# Mutations in a minibinder against a phosphotyrosine phosphatase domain

The target was a phosphotyrosine protein phosphatase I domain-containing protein from the Terrabacteria group, possibly one domain of it. Its site combined hydrophobic strand and helix residues with loops bearing polar and charged side chains.

Target sequence: MVYKVLFLCVHNAGRSQMASALFNVLVANKGLRFISDSAGTGPIDQIHPNVVSVMNEIGINISDSIPKIVTQSDYDSADKLITMGCDIDQDECPLHLRNDIDDWGIDDPKGLSIELTRNIRDQIHTKVDELINDILD

Starting binder, 72 residues: QTFEERREEIYRKKQEAEEGKISPDEAIKEMKEIIEDIKNSPGPESPFLLLIAHLLKSDIKKFKKKIEEENQ

Backbone model:
Amino acid sequence: MVYKVLFLCVHNAGRSQMASALFNVLVANKGLRFISDSAGTGPIDQIHPNVVSVMNEIGINISDSIPKIVTQSDYDSADKLITMGCDIDQDECPLHLRNDIDDWGIDDPKGLSIELTRNIRDQIHTKVDELINDILD
Amino acid sequence: QTFEERREEIYRKKQEAEEGKISPDEAIKEMKEIIEDIKNSPGPESPFLLLIAHLLKSDIKKFKKKIEEENQ
């Protein structure tokens, strides 16, 4: 049985793509039986160019990855679900829907400079490292 | 109302707001009503539908703020 993480944002063109790619590379390098996928609630046609660029800087090629719609099967099959930033107002992250859901509250890189996009990548890298350690505990 | 019909309604409200067919405030109100309707008539797909509805409602709020900033 492989432990599966689902990374979810709206467009599946930035944050969730970076998180899933980082997770999969890091767990593979450690020989861990974990895997992840990413999806969006309203995916767009392609990954943001700055996102592809900053991932290439650390040797991870996601240029062939295609944003895709989240399905019921994706939701049901995930052992852990991470939303990248669910609400900017104080109202609602729907964290009560499952015991195994968290929100990372990470800024959307769309329209940001490559430098700001790199900072977001580094924040995600830190969160992925923490998540891997939490699953191991 | 079937799972697919509820899912399509959620996505339609987001699209209508982005196309200017309804105001962002009206779309947010309608999305809140859809969320309550799902809660009052729950099914096995309700947690997934609620997640989608909440995330898309949040995206409509971001769209509203963008429009307000462009109109300043």

The binder engaged the site mainly through its third helix, which held every position from 45 to 65 discussed here. All structures and binding effects were model predictions, and experiments might show otherwise. Each design was made from, and compared with, the best so far, called the reference. Mutations always concern the binder.

## Phenylalanine in place of Pro47, glutamine in place of Phe48 and Lys62, leucine in place of Ser58

Pro47 touched target Tyr75, and Phe48 covered Val70, Thr71, Gln72 and Tyr75. Ser58 hydrogen-bonded to the target's Cys86 backbone, while Lys62 lay near its Arg15 and Ile88. This design was predicted to bind much more weakly. It could not be placed reliably, leaving the cause unresolved.

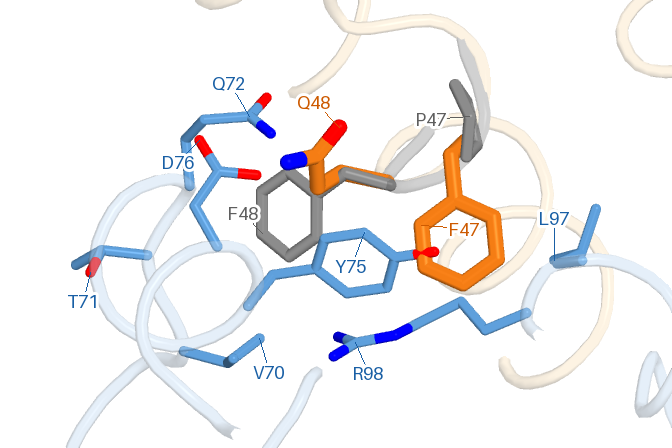
Glutamine in place of Phe48 and phenylalanine in place of Pro47, overlaid on the reference pose, with old side chains gray, new ones orange and target residues, including Gln72 and Tyr75, blue. These views use one predicted model apiece and draw its polar contacts as dashes; the description keeps to bonds found in a majority of the models.

## Aspartate in place of Glu45, lysine in place of Asp59

Glu45 rested against target Gln72, and Asp59 against target Val10. The modelled interaction got weaker. The shorter Asp45 scarcely reached Gln72. Lys59 formed a salt bridge with target Asp108 but approached Arg15, whose repulsion may have offset it.

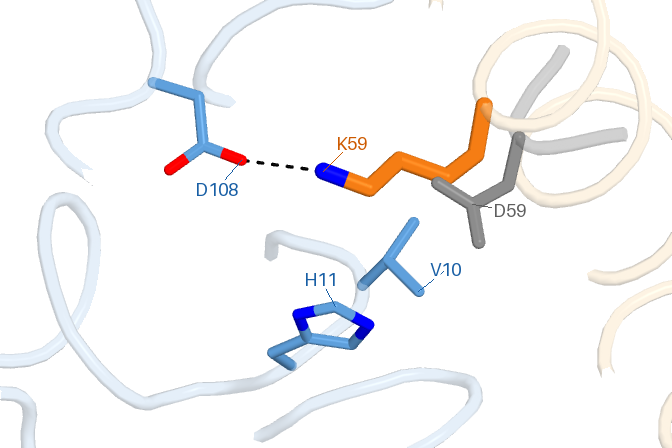
Lysine in place of Asp59, beside target Val10, His11 and Asp108.

## Methionine in place of Phe48, phenylalanine in place of Leu50

Phe48 covered the patch around target Tyr75, and Leu50 met target Leu97. Predicted binding weakened. Both new residues kept the same partners, so their contacts offered no explanation, although binder Leu56 lost target Thr41.

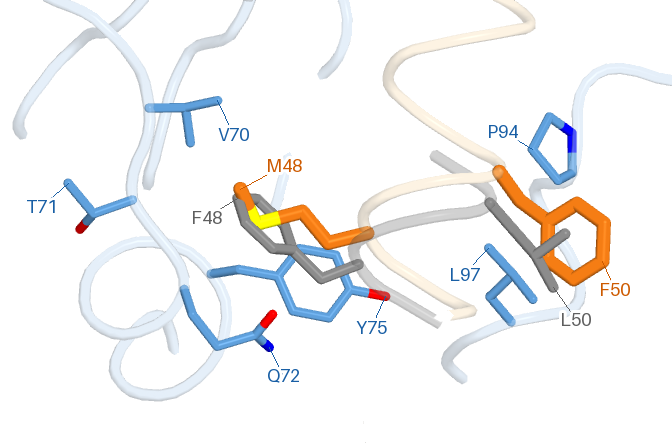
Methionine in place of Phe48 and phenylalanine in place of Leu50, near target Tyr75 and Leu97.

## Asparagine in place of Ser58

Ser58 bonded to the target's Cys86 backbone and touched Asp87. The modelled interaction was essentially unchanged, and serine stayed. The asparagine amide added a bond to the target's Ile88 backbone, perhaps only repaying the cost of shedding water.

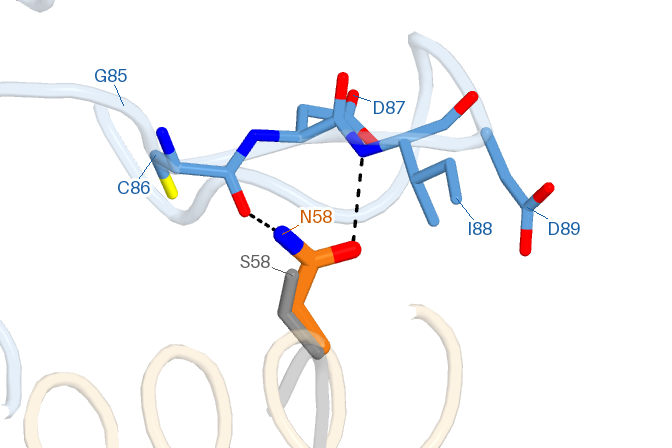
Asparagine in place of Ser58, beside target Cys86, Asp87 and Ile88.

## Histidine in place of Ser58

The serine's hydrogen-bond partner was again target Cys86. This design was predicted to bind about as tightly and was not kept. Histidine lay against Cys86 and Asp87 without that bond, suggesting that packing could substitute for it.

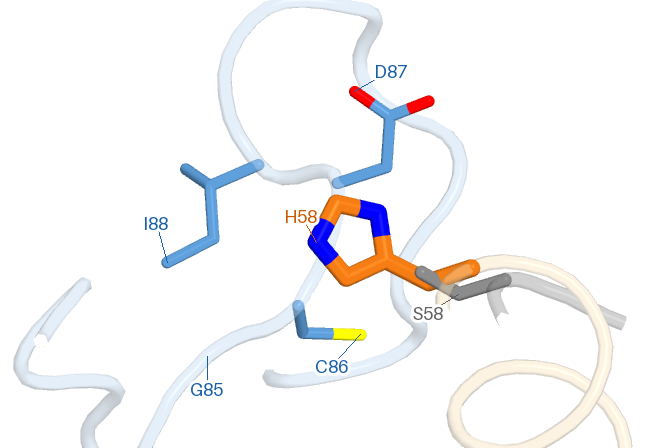
Histidine in place of Ser58, beside target Cys86 and Asp87.

## Threonine in place of Phe48, valine in place of Leu51

Phe48 and Leu51 shared target Tyr75, with leucine also reaching Leu8 and Leu81. The design was predicted to bind more weakly. Thr48 hydrogen-bonded to target Gln72 but left the rest of its patch, and Val51 touched only Tyr75 and Pro94. The smaller side chains probably buried too little hydrophobic surface.

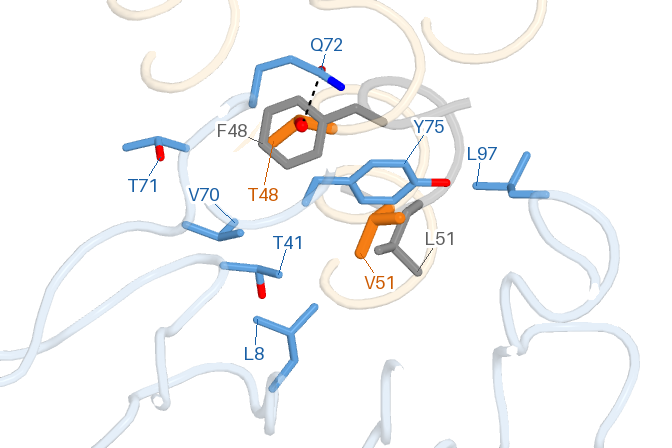
Threonine in place of Phe48 and valine in place of Leu51, near target Leu8, Gln72 and Tyr75.

## Methionine in place of Leu55

Leu55 sat among target Leu8, Thr41, Thr83 and Cys86. The modelled interaction got stronger, and this design became the reference. Met55 gave up Thr83 but added target Cys9 and Val10. Its flexible, unbranched chain probably fitted the pocket more closely.

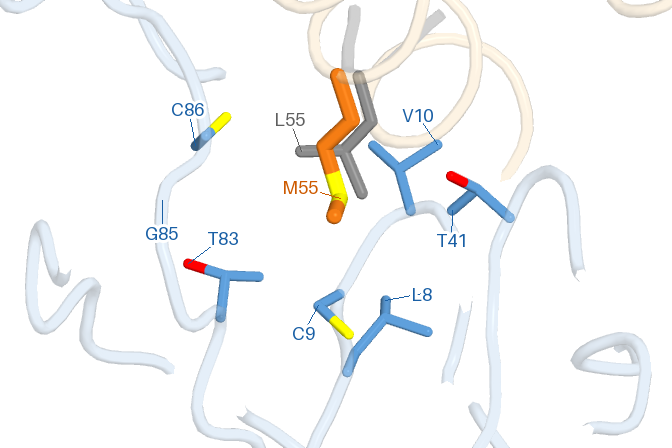
Methionine in place of Leu55, among target Leu8, Cys9, Val10 and Cys86.

## Glutamine in place of Arg7, asparagine in place of Ser58

Arg7, in the first helix, touched target Ile69, while Ser58 now only contacted target Asp87. The pair was predicted to bind more tightly and was carried forward. Gln7 grazed target Val70, and Asn58 restored the Cys86 backbone bond and met Ile88. Asparagine had been neutral earlier, so the gain could reflect Gln7, the new Met55 background or both.

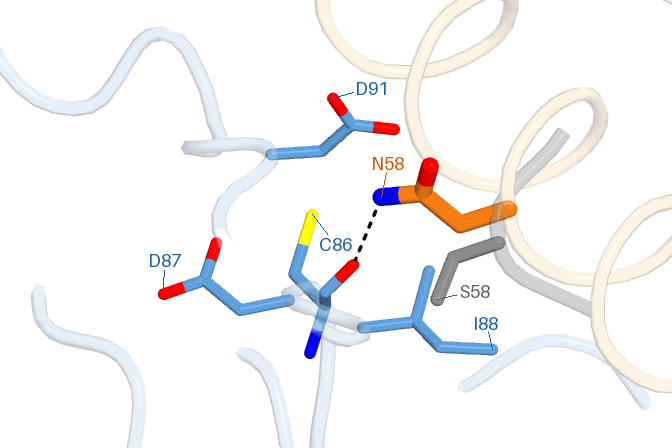
Asparagine in place of Ser58, near target Cys86, Asp87 and Ile88.

## Phenylalanine in place of Tyr11, glutamine in place of Glu45, alanine in place of Asp59, arginine in place of Lys65

First-helix Tyr11 brushed target Thr41. Glu45, Asp59 and Lys65 met target Gln72, Val10 and Asp89, respectively. Predicted binding fell sharply. Phe11 touched target Val10 and Gly42, and Arg65 preserved a salt bridge, but Gln45 disengaged and Ala59 hardly reached Val10. Either loss may have contributed.

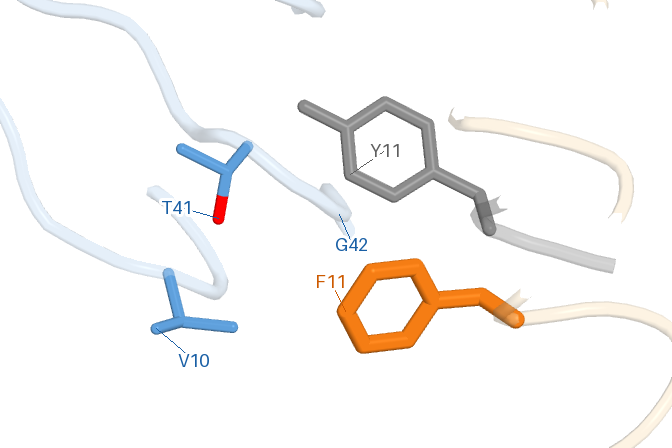
Phenylalanine in place of Tyr11, near target Val10, Thr41 and Gly42, with the reference binder overlaid on the new pose.

## Phenylalanine in place of Gln7 and Met55, tyrosine in place of Phe48, valine in place of Leu51

Gln7 grazed target Val70, Phe48 and Leu51 shared target Tyr75, and Met55 occupied its pocket. The modelled interaction got much weaker. The binder shifted, and although Tyr48 bonded to the Val70 backbone, Phe55 lost target Leu8, Cys9 and Cys86. A rigid ring may have fitted poorly there, though its effect was not isolated.

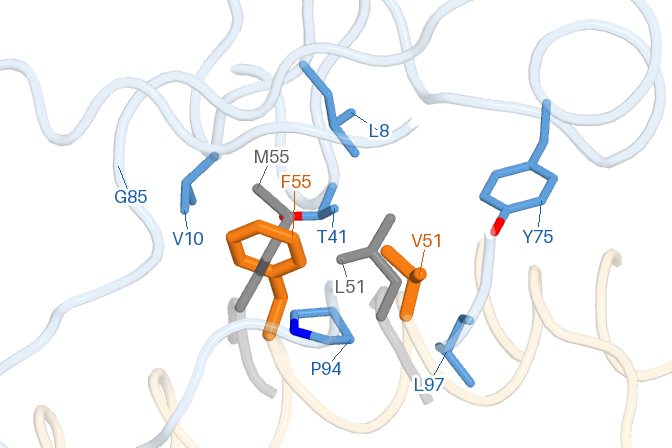
Phenylalanine in place of Met55 and valine in place of Leu51, near target Leu8, Val10 and Tyr75.

## Leucine in place of Met31, tyrosine in place of His54

Met31, in the second helix, had no stable target contact, whereas His54 lay against target Pro94. Weaker binding was predicted. Leu31 remained off the interface and Tyr54 kept Pro94, but binder Pro47 and Met55 lost target Leu97 and Val10, possibly through displacement by the larger ring.

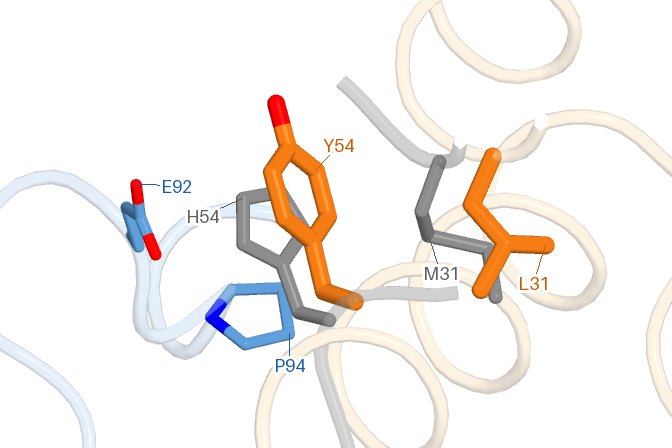
Tyrosine in place of His54 and leucine in place of Met31, with target Glu92 and Pro94.

## Phenylalanine in place of Leu56, arginine in place of Lys61

Leu56 touched target Thr41, while Lys61 met target Ile88 and paired with Asp91. The design was predicted to bind more weakly. Phe56 added target Val10 and Gly42, and Arg61 bridged to target Asp87 and Glu92. However, Met55 lost Val10 and Asn58 its hydrogen bond, suggesting that new contacts displaced more useful ones.

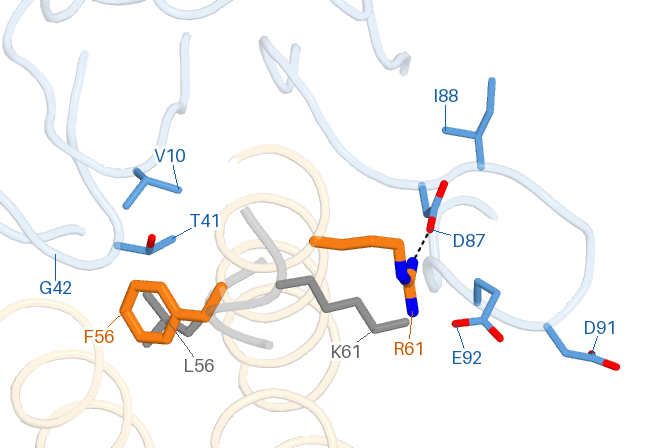
Phenylalanine in place of Leu56 and arginine in place of Lys61, near target Val10, Thr41, Asp87 and Glu92.

## Tyrosine in place of Lys57, leucine in place of Asp59

Lys57 formed a salt bridge with target Asp91, and Asp59 touched target Val10. The modelled interaction became far weaker. Leu59 retained Val10, but Tyr57 only skimmed target Glu92. Removing a positive charge beside this acidic loop plausibly contributed.

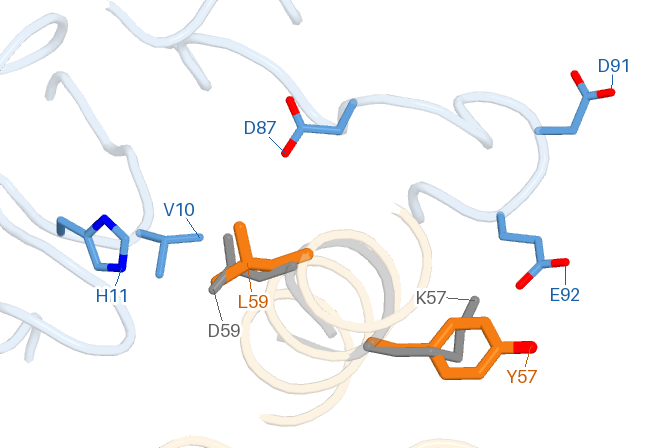
Tyrosine in place of Lys57 and leucine in place of Asp59, near target Val10, Asp91 and Glu92.

## Tyrosine in place of His54

His54 rested on target Pro94. Alone, this mutation also weakened predicted binding. Tyr54 added target Glu92, yet binder Pro47 and Met55 again lost Leu97 and Val10, supporting the inference that tyrosine disturbed the seating of the helix.

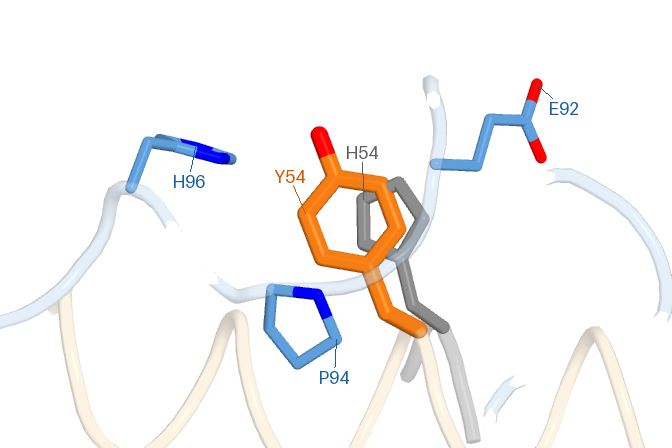
Tyrosine in place of His54, beside target Glu92, Pro94 and His96.

## Glutamine in place of Lys14, valine in place of Asp59

First-helix Lys14 lightly touched target Val10 and His11, and Asp59 lay against Val10. Much weaker binding was predicted. Gln14 made no lasting contact and Val59 only grazed Val10, small changes that did not explain so large a loss.

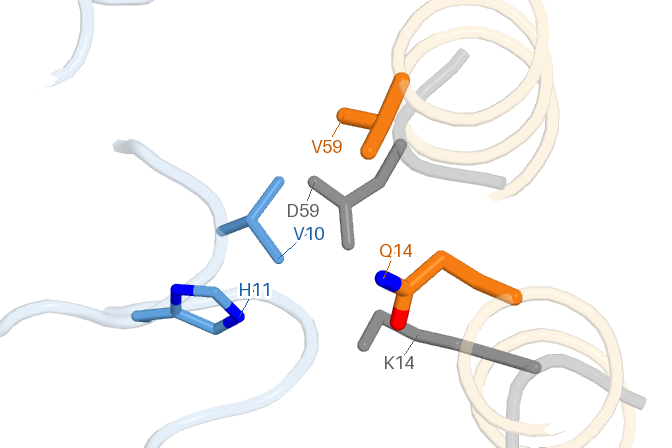
Glutamine in place of Lys14 and valine in place of Asp59, near target Val10 and His11.

## Tyrosine in place of Lys14, glutamine in place of Glu36, leucine in place of Phe48, isoleucine in place of Leu51

Lys14 brushed target Val10 and His11, and second-helix Glu36 was off the interface. Phe48 covered the target's Tyr75 patch, while Leu51 met Tyr75 and Thr83. The design was predicted to bind more tightly, and all four mutations were kept. Tyr14 hydrogen-bonded to His11, Leu48 and Ile51 retained Tyr75, and Gln36 stayed unengaged. Binder Glu18 gained a salt bridge with target Lys110. Firmer first-helix attachment may have helped, but no mutation was tested alone.

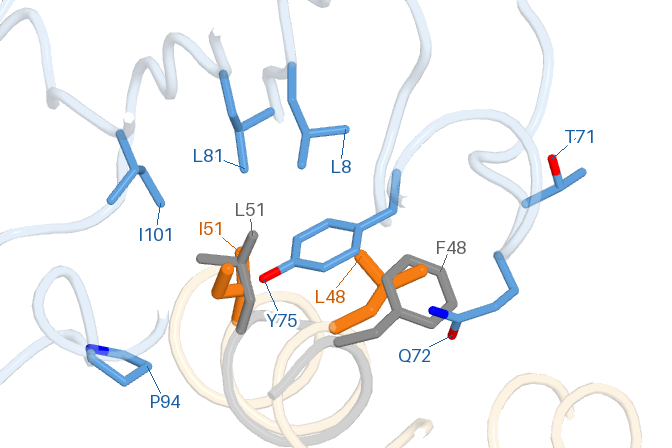
Leucine in place of Phe48 and isoleucine in place of Leu51, near target Gln72, Tyr75 and Leu81.

## The final design and the target's preferences

That design was the best overall and was predicted to bind much more tightly than the start. It carried Gln7, Tyr14, Gln36, Leu48, Ile51, Met55 and Asn58.

Final sequence: QTFEERQEEIYRKYQEAEEGKISPDEAIKEMKEIIQDIKNSPGPESPLLLIIAHMLKNDIKKFKKKIEEENQ

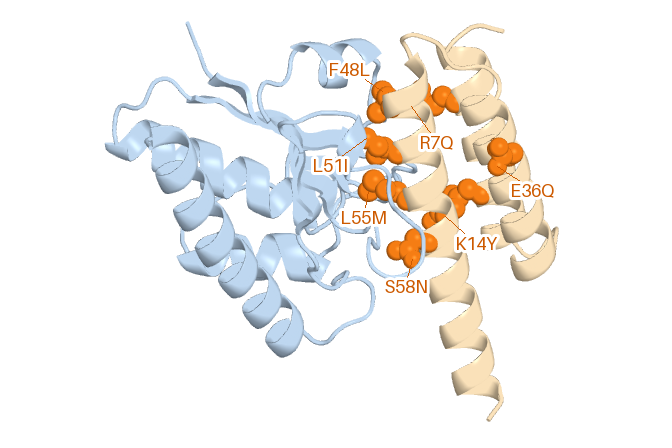
The final complex, with the target pale blue, the binder pale orange and side chains differing from the start as orange spheres.

The predictions favored a hydrophobic face on the binder's third helix. The clearest preference was for flexible methionine at 55, in the pocket around target Leu8, Val10 and Cys86. Substantial nonpolar side chains at 48 and 51 covered target Tyr75, while Pro47 and Leu50 met target Leu97. Around this core, the favored design placed hydrogen-bonding residues at 7, 11, 14 and 58, the last now bonding to the target's Gly85 backbone, and an acid at 18.

The predictions disfavored tyrosine in place of His54. Less certainly, since these came with other mutations, they argued against small residues at 48 and 51, aromatic rings at 50 and 55 to 57, and replacing Asp59, whose every substitution accompanied weaker modelled binding.